# Side chain by side chain: a minibinder for SNF11

The target, the yeast transcription regulatory protein SNF11: MEIGDSYQSQEGFGQGVPRAEDEQLQYKIQLLLHINSILLARVMQMAGGNGEGSVPEQLQPIASQYLKRVHANLQCISQINQGARSAKPLISDAPQLLVQQPAQDILAKLYLLMTRVFEIW

The starting design, a 68-residue minibinder: EEEEEESEEEREERRARLRAQLLRQAELLASFFPLMLRHSDDDGDGEELPKLLSSAIALAPRVNSLPQ

The site was a largely helical face of SNF11, with hydrophobic residues such as Leu33, Leu40, Met44 and Leu67 among polar ones such as Asn36 and His71. The starting binder met it mainly through its first helix.

Every structure and binding outcome here was computed, not measured. Each variant was made from, and compared with, the best design so far, called the parent. Substitutions are always on the binder.

## Leu22Gln and Leu49Ala

The first variant had glutamine in place of Leu22 and alanine in place of Leu49; modelled binding dropped sharply, and no reliable complex emerged. Leu22, in the first helix, had rested against target Leu33, while Leu49, in the second, had no steady partner. Making a hydrophobic contact polar was the likelier cause.

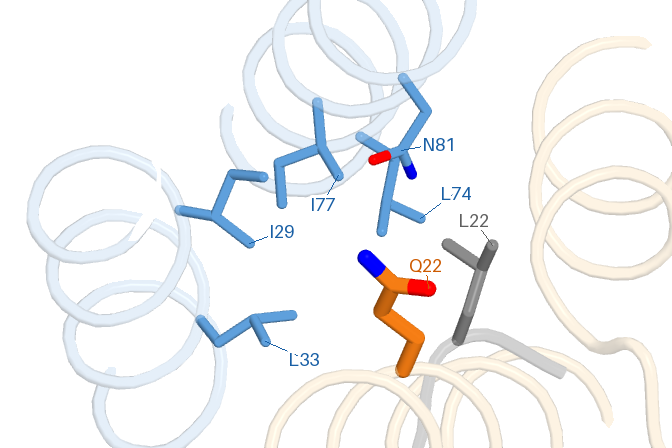
Glutamine (orange) in place of binder Leu22 (gray), with target residues in blue, including Leu33 and Ile77. Dashes in these pictures mark polar contacts in a single prediction; some don't hold up in repeat predictions, and the text doesn't count them.

## Leu18Ile, Gln25Asn, Leu35Val and Met36Val

With isoleucine in place of Leu18, asparagine in place of Gln25 and valine in place of both Leu35 and Met36, the binder was predicted to fall far short of the parent. Its placement became uncertain. All four positions had touched SNF11, with Gln25 hydrogen-bonding to target Asn36 and the backbone of target Leu33. Shorter side chains may not have reached their partners.

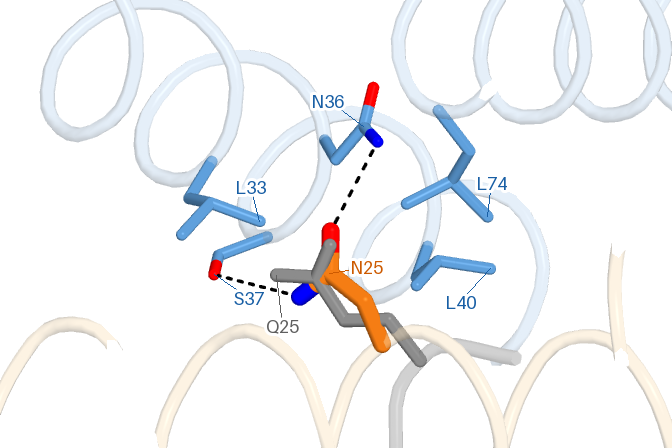
Asparagine in place of binder Gln25, with target Leu33, Asn36 and Ser37.

## Leu18Ser, Phe32Met, Ser40Asn and Leu52Asn

Next came serine in place of Leu18, methionine in place of Phe32 and asparagine in place of both Ser40 and Leu52: predicted binding was far down, with no dependable pose. Phe32 had covered target Val43, Met44 and Leu67, and Leu52 had leaned on target His71. Flexible methionine may have been a poor stand-in for a flat ring, though the other substitutions could have contributed.

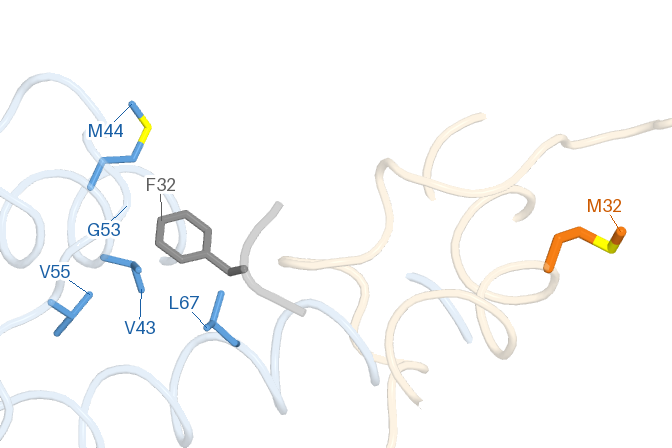
Methionine in place of binder Phe32, laid onto the parent's pose, with target Val43, Met44 and Leu67.

## Arg14Leu, Arg15Leu, Gln21Val and Gln25Tyr

This variant tried leucine in place of both Arg14 and Arg15, valine in place of Gln21 and tyrosine in place of Gln25; computed binding fell steeply. The model could not settle on an interface. Both arginines had only grazed target Gln26, and Gln21 had lain against target Leu33. Bulky tyrosine probably could not reproduce the hydrogen bonds of Gln25's amide.

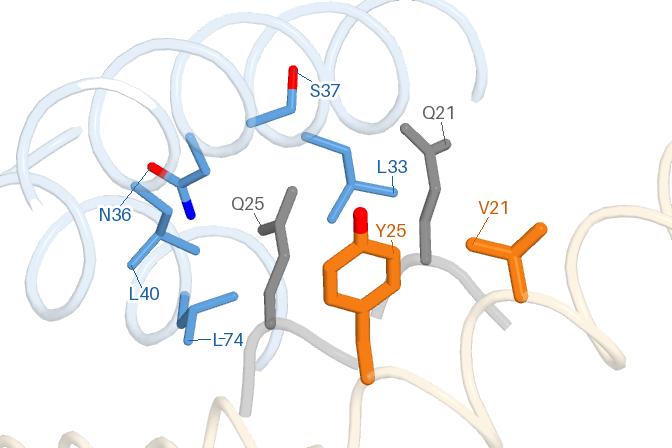
Tyrosine in place of binder Gln25 and valine in place of Gln21, laid onto the parent's pose, with target Leu33 and Asn36.

## Phe32Asp and Arg38Glu

With aspartate in place of Phe32 and glutamate in place of Arg38, the binder was expected to do far worse than the parent. No trustworthy pose remained. Arg38 had merely brushed target Gln60, so suspicion fell on position 32, where a small charged group would suit the greasy patch around target Val43 and Met44 poorly.

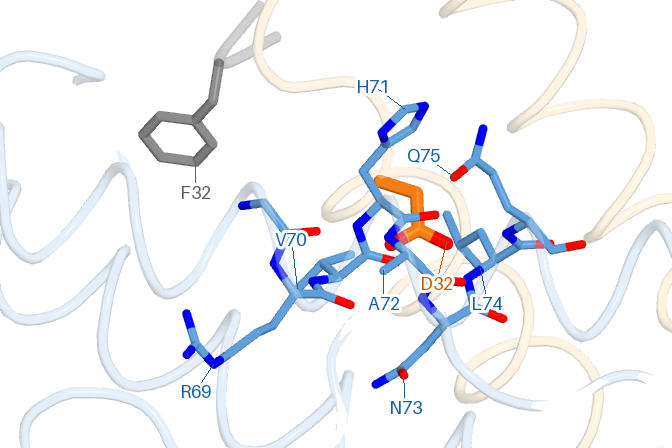
Aspartate in place of binder Phe32, laid onto the parent's pose, with target Lys68 through Gln75.

## Arg14Phe and Leu35His

Phenylalanine in place of Arg14 and histidine in place of Leu35 left predicted binding well below the parent's, and the docking unresolved. Arg14 had been peripheral, but Leu35 had nestled among target Val55, Gln60, Ala63 and Ser64. A rigid, polar ring may have fitted there badly.

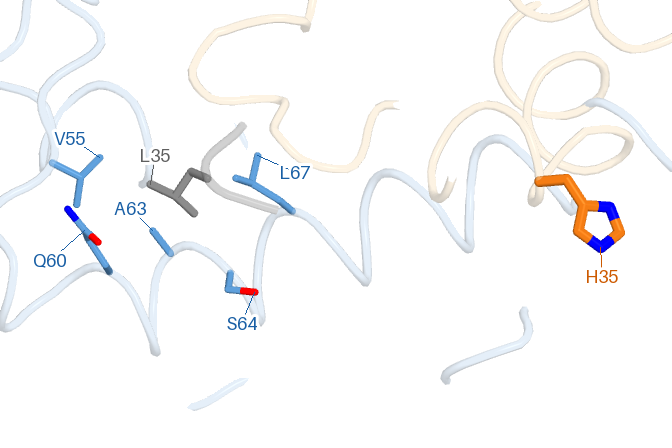
Histidine in place of binder Leu35, laid onto the parent's pose, with target Val55, Gln60, Ala63 and Ser64.

## Glu8Pro, Leu18His, Phe32Leu and Asp45Asn

This variant combined proline in place of Glu8, histidine in place of Leu18, leucine in place of Phe32 and asparagine in place of Asp45; modelled binding plunged, leaving no credible complex. Glu8 and Asp45 had lacked steady partners, whereas Leu18 had touched target Gln30 and Leu33. Leucine may have underfilled Phe32's space, and proline could have disturbed the first helix.

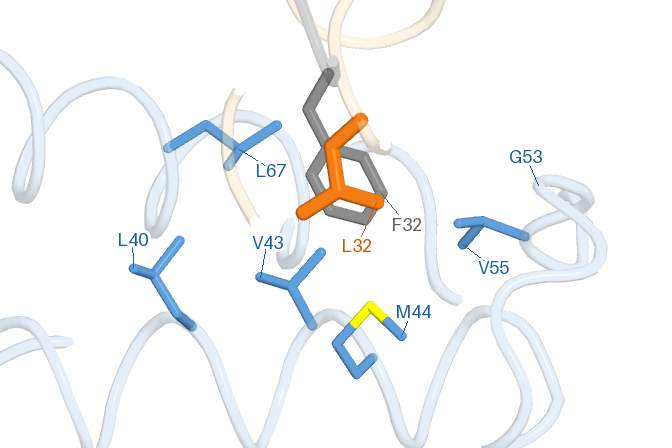
Leucine in place of binder Phe32, with target Leu40, Val43, Met44 and Leu67.

## Leu28Phe and Phe32Leu

With phenylalanine in place of Leu28 and leucine in place of Phe32, the binder trailed the parent badly in the prediction, and its position was unclear. Leu28 had sat against target Leu40 and Met44, one helical turn from Phe32. The swap preserved composition, suggesting that shape mattered here as well as hydrophobicity.

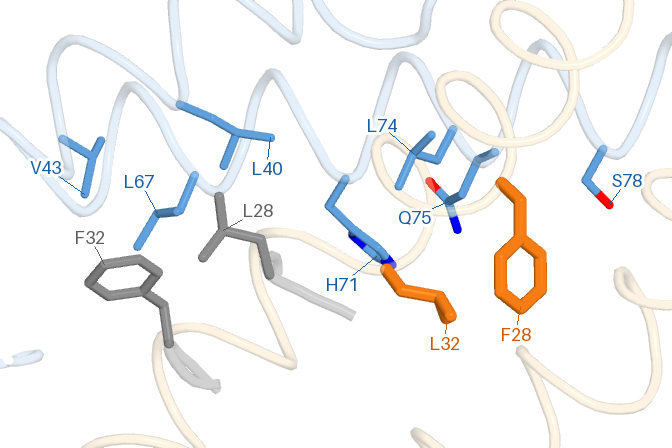
Leucine in place of binder Phe32 and phenylalanine in place of Leu28, laid onto the parent's pose, with target Leu40, Val43 and Leu67.

## Gln25Asn and Leu28Arg

Asparagine in place of Gln25 and arginine in place of Leu28 sent computed binding far down, with no convincing pose. Asparagine kept the amide but shortened its reach toward target Asn36, while arginine brought charge to a position facing target Leu40 and Met44. Either could have been responsible.

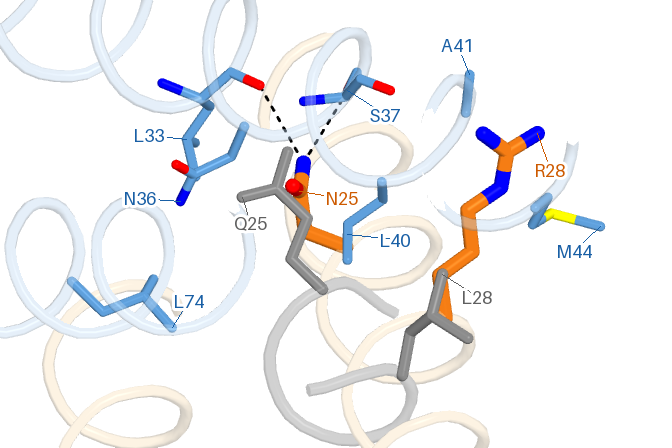
Asparagine in place of binder Gln25 and arginine in place of Leu28, with target Asn36, Leu40 and Met44.

## Leu18His, Ala26Pro, Leu28Gln and Ser40His

The next variant tried histidine in place of both Leu18 and Ser40, proline in place of Ala26 and glutamine in place of Leu28; predicted binding dropped heavily. The binder could not be placed reliably. Ala26 had only skimmed target Leu74, and the loop residue Ser40 target Lys68. However, a mid-helix proline could have bent the binding surface, and glutamine made Leu28's hydrophobic contact polar.

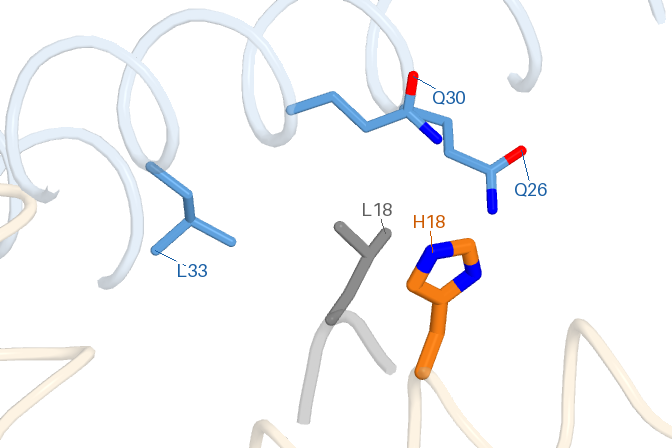
Histidine in place of binder Leu18, laid onto the parent's pose, with target Gln26, Gln30 and Leu33.

## Leu18Arg, Ala26Ile, Pro34Arg and Glu47Ala

With arginine in place of both Leu18 and Pro34, isoleucine in place of Ala26 and alanine in place of Glu47, the binder was predicted to far outperform the parent. All four substitutions were carried forward.

Leu18 had met target Gln30 and Leu33; Arg18 lay along target Gln26 and Gln30 and hydrogen-bonded to Gln26, a suitable job for a long side chain with a polar tip. Ile26 still only grazed target Leu74, and positions 34 and 47 remained without steady partners. Removing the proline may nonetheless have steadied the first helix.

The pose also shifted. Binder Phe32, Phe33 and Met36 gained contacts with target Leu40, Leu67 and Ser64, respectively, while binder Leu35 left target Val55 and Ala63. No single substitution could be credited.

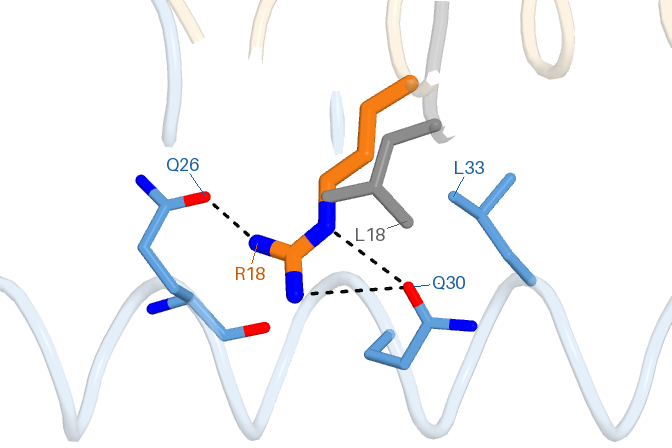
Arginine in place of binder Leu18, with target Gln26, Gln30 and Leu33.

## Phe33Tyr and Leu49Tyr

Tyrosine in place of both Phe33 and Leu49 put predicted binding clearly above the parent's, and this variant became the new parent.

Tyr33 kept phenylalanine's contact with target Leu67, and now also pressed against and hydrogen-bonded to target His71. Tyr49 hydrogen-bonded to target Ser64, where leucine had found no steady partner. Both hydroxyls plausibly helped by reaching polar groups beside the hydrophobic patch, though neither was tested alone. Elsewhere, binder Met36 gained target Val55 and Gln60, and binder Arg11 no longer sat near the like-charged target Arg19.

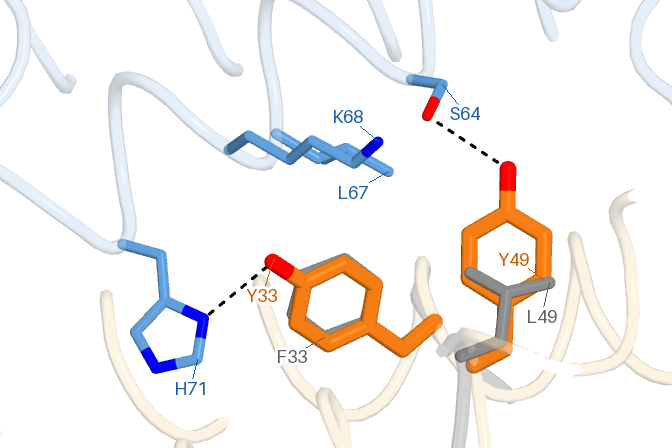
Tyrosines in place of binder Phe33 and Leu49, with target Ser64, Leu67 and His71.

## Arg14Asn, Arg18Ser, Ser55Asn and Leu59Thr

This variant tried asparagine in place of both Arg14 and Ser55, serine in place of Arg18 and threonine in place of Leu59; modelled binding fell a long way.

In this parent, Arg14 had hydrogen-bonded to target Gln26, Arg18 had rested on target Ile29 and Leu33, and Ser55 had hydrogen-bonded to target His71. Their replacements made only glancing contact. Thr59 touched target Ser78, giving up leucine's hold on target Leu74 and Gln75. The losses along both helices probably added up.

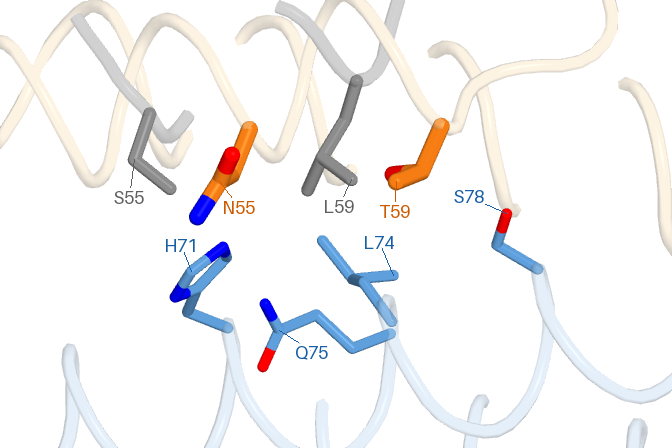
Threonine in place of binder Leu59 and asparagine in place of Ser55, with target His71, Leu74, Gln75 and Ser78.

## Leu29Met and Tyr33Trp

With methionine in place of Leu29 and tryptophan in place of Tyr33, the binder's computed binding lagged far behind the parent's, and no clear pose formed. Leu29 had fitted against target Leu67, Val70 and His71, right beside Tyr33. Tryptophan, larger and lacking the hydroxyl, may have crowded this shared space, or methionine may have filled it less well.

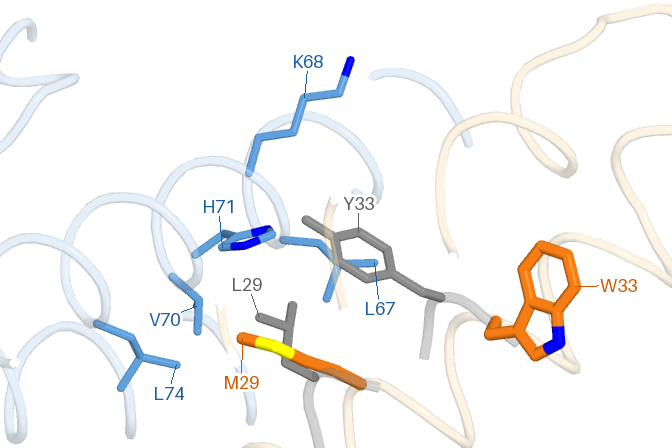
Methionine in place of binder Leu29 and tryptophan in place of Tyr33, laid onto the parent's pose, with target Leu67, Val70 and His71.

## Leu22Met, Phe32Leu, Tyr33Phe and Glu48Leu

Then came methionine in place of Leu22, leucine in place of both Phe32 and Glu48, and phenylalanine in place of Tyr33: predicted binding was sharply down, and the complex doubtful. These substitutions removed Phe32's ring, Tyr33's hydroxyl and the charge behind Glu48's salt bridge with target Lys68. An earlier parent had tolerated Phe33, so that reversal alone seemed an unlikely explanation.

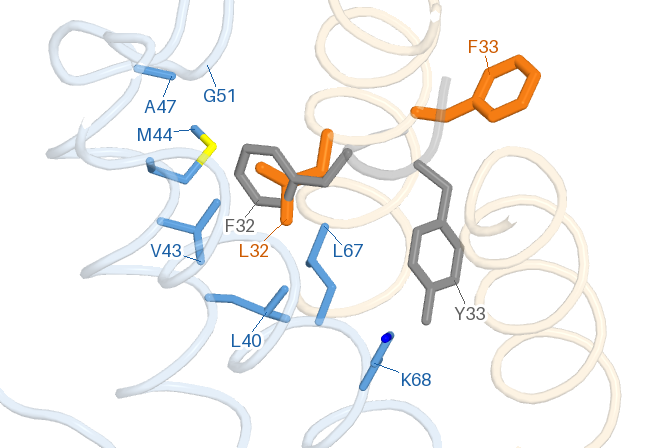
Leucine in place of binder Phe32 and phenylalanine in place of Tyr33, with target Leu40, Val43, Met44 and Leu67.

## Glu1Ser and Leu22Thr

This variant had serine in place of Glu1 and threonine in place of Leu22; modelled binding dropped steeply, without a reliable docking. Glu1 had made no steady contact, whereas Leu22 had spanned target Leu33 and Ile77. Threonine was probably too short and polar to do the same.

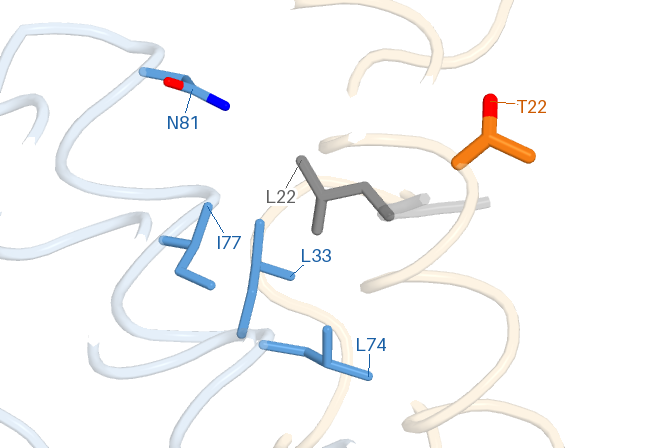
Threonine in place of binder Leu22, laid onto the parent's pose, with target Leu33 and Ile77.

## Gln25Asn and His39Met

With asparagine in place of Gln25 and methionine in place of His39, the binder was predicted to underperform the parent by a wide margin. Its pose was again uncertain. His39 had leaned on target Ser54, while Gln25 had hydrogen-bonded to target Asn36, Ser37 and the Leu33 backbone. Asparagine may have been too short for that network, although it was never tested alone.

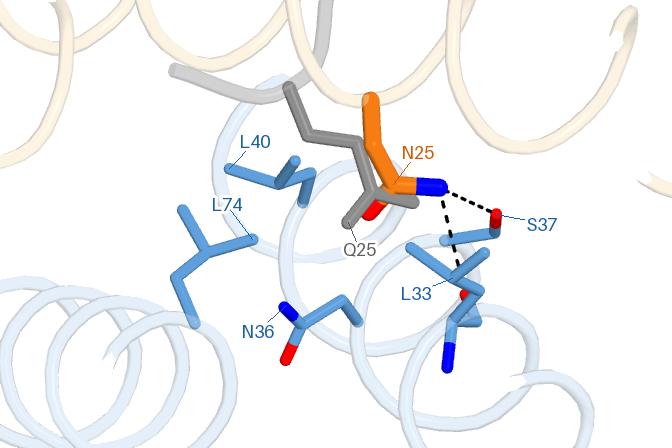
Asparagine in place of binder Gln25, with target Leu33, Asn36 and Ser37.

## What SNF11 wants from a binder

The best design was the variant that added Tyr33 and Tyr49 to Arg18, Ile26, Arg34 and Ala47. It was predicted to bind far better than the starting design, with a confidently modelled interface.

Its sequence: EEEEEESEEEREERRARRRAQLLRQIELLASFYRLMLRHSDDDGDGAEYPKLLSSAIALAPRVNSLPQ

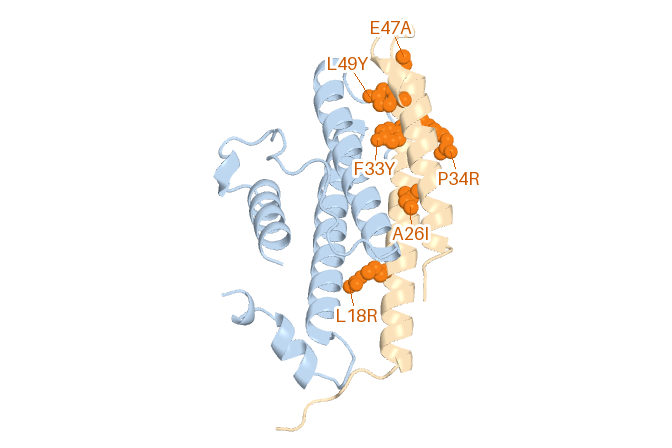
The whole final complex, with the target pale blue, the binder pale orange and side chains that differ from the start as orange spheres.

The predictions favored a precisely shaped hydrophobic stripe on the binder's first helix: Leu22 against target Leu33 and Ile77, Leu28 against target Leu40 and Met44, Leu29 against target Leu67 and Val70, and Phe32 over target Leu40, Val43, Met44 and Leu67. Within that stripe, they favored glutamine at position 25, apparently for an amide long enough to reach target Asn36, Ser37 and the Leu33 backbone.

Around it, they favored arginines at binder positions 14 and 18, Tyr33 and Ser55 hydrogen-bonding to target His71, Tyr49 reaching target Ser64, Glu48 pairing with target Lys68, and Leu59 covering target Leu74.

Because substitutions always came in groups, these preferences remain inferences. The predictions argued against charged or polar replacements for the stripe's leucines and phenylalanine, a shorter or aromatic residue at position 25, and probably proline within the first helix. Even gentle hydrophobic swaps in the stripe appeared only in variants predicted to bind far worse.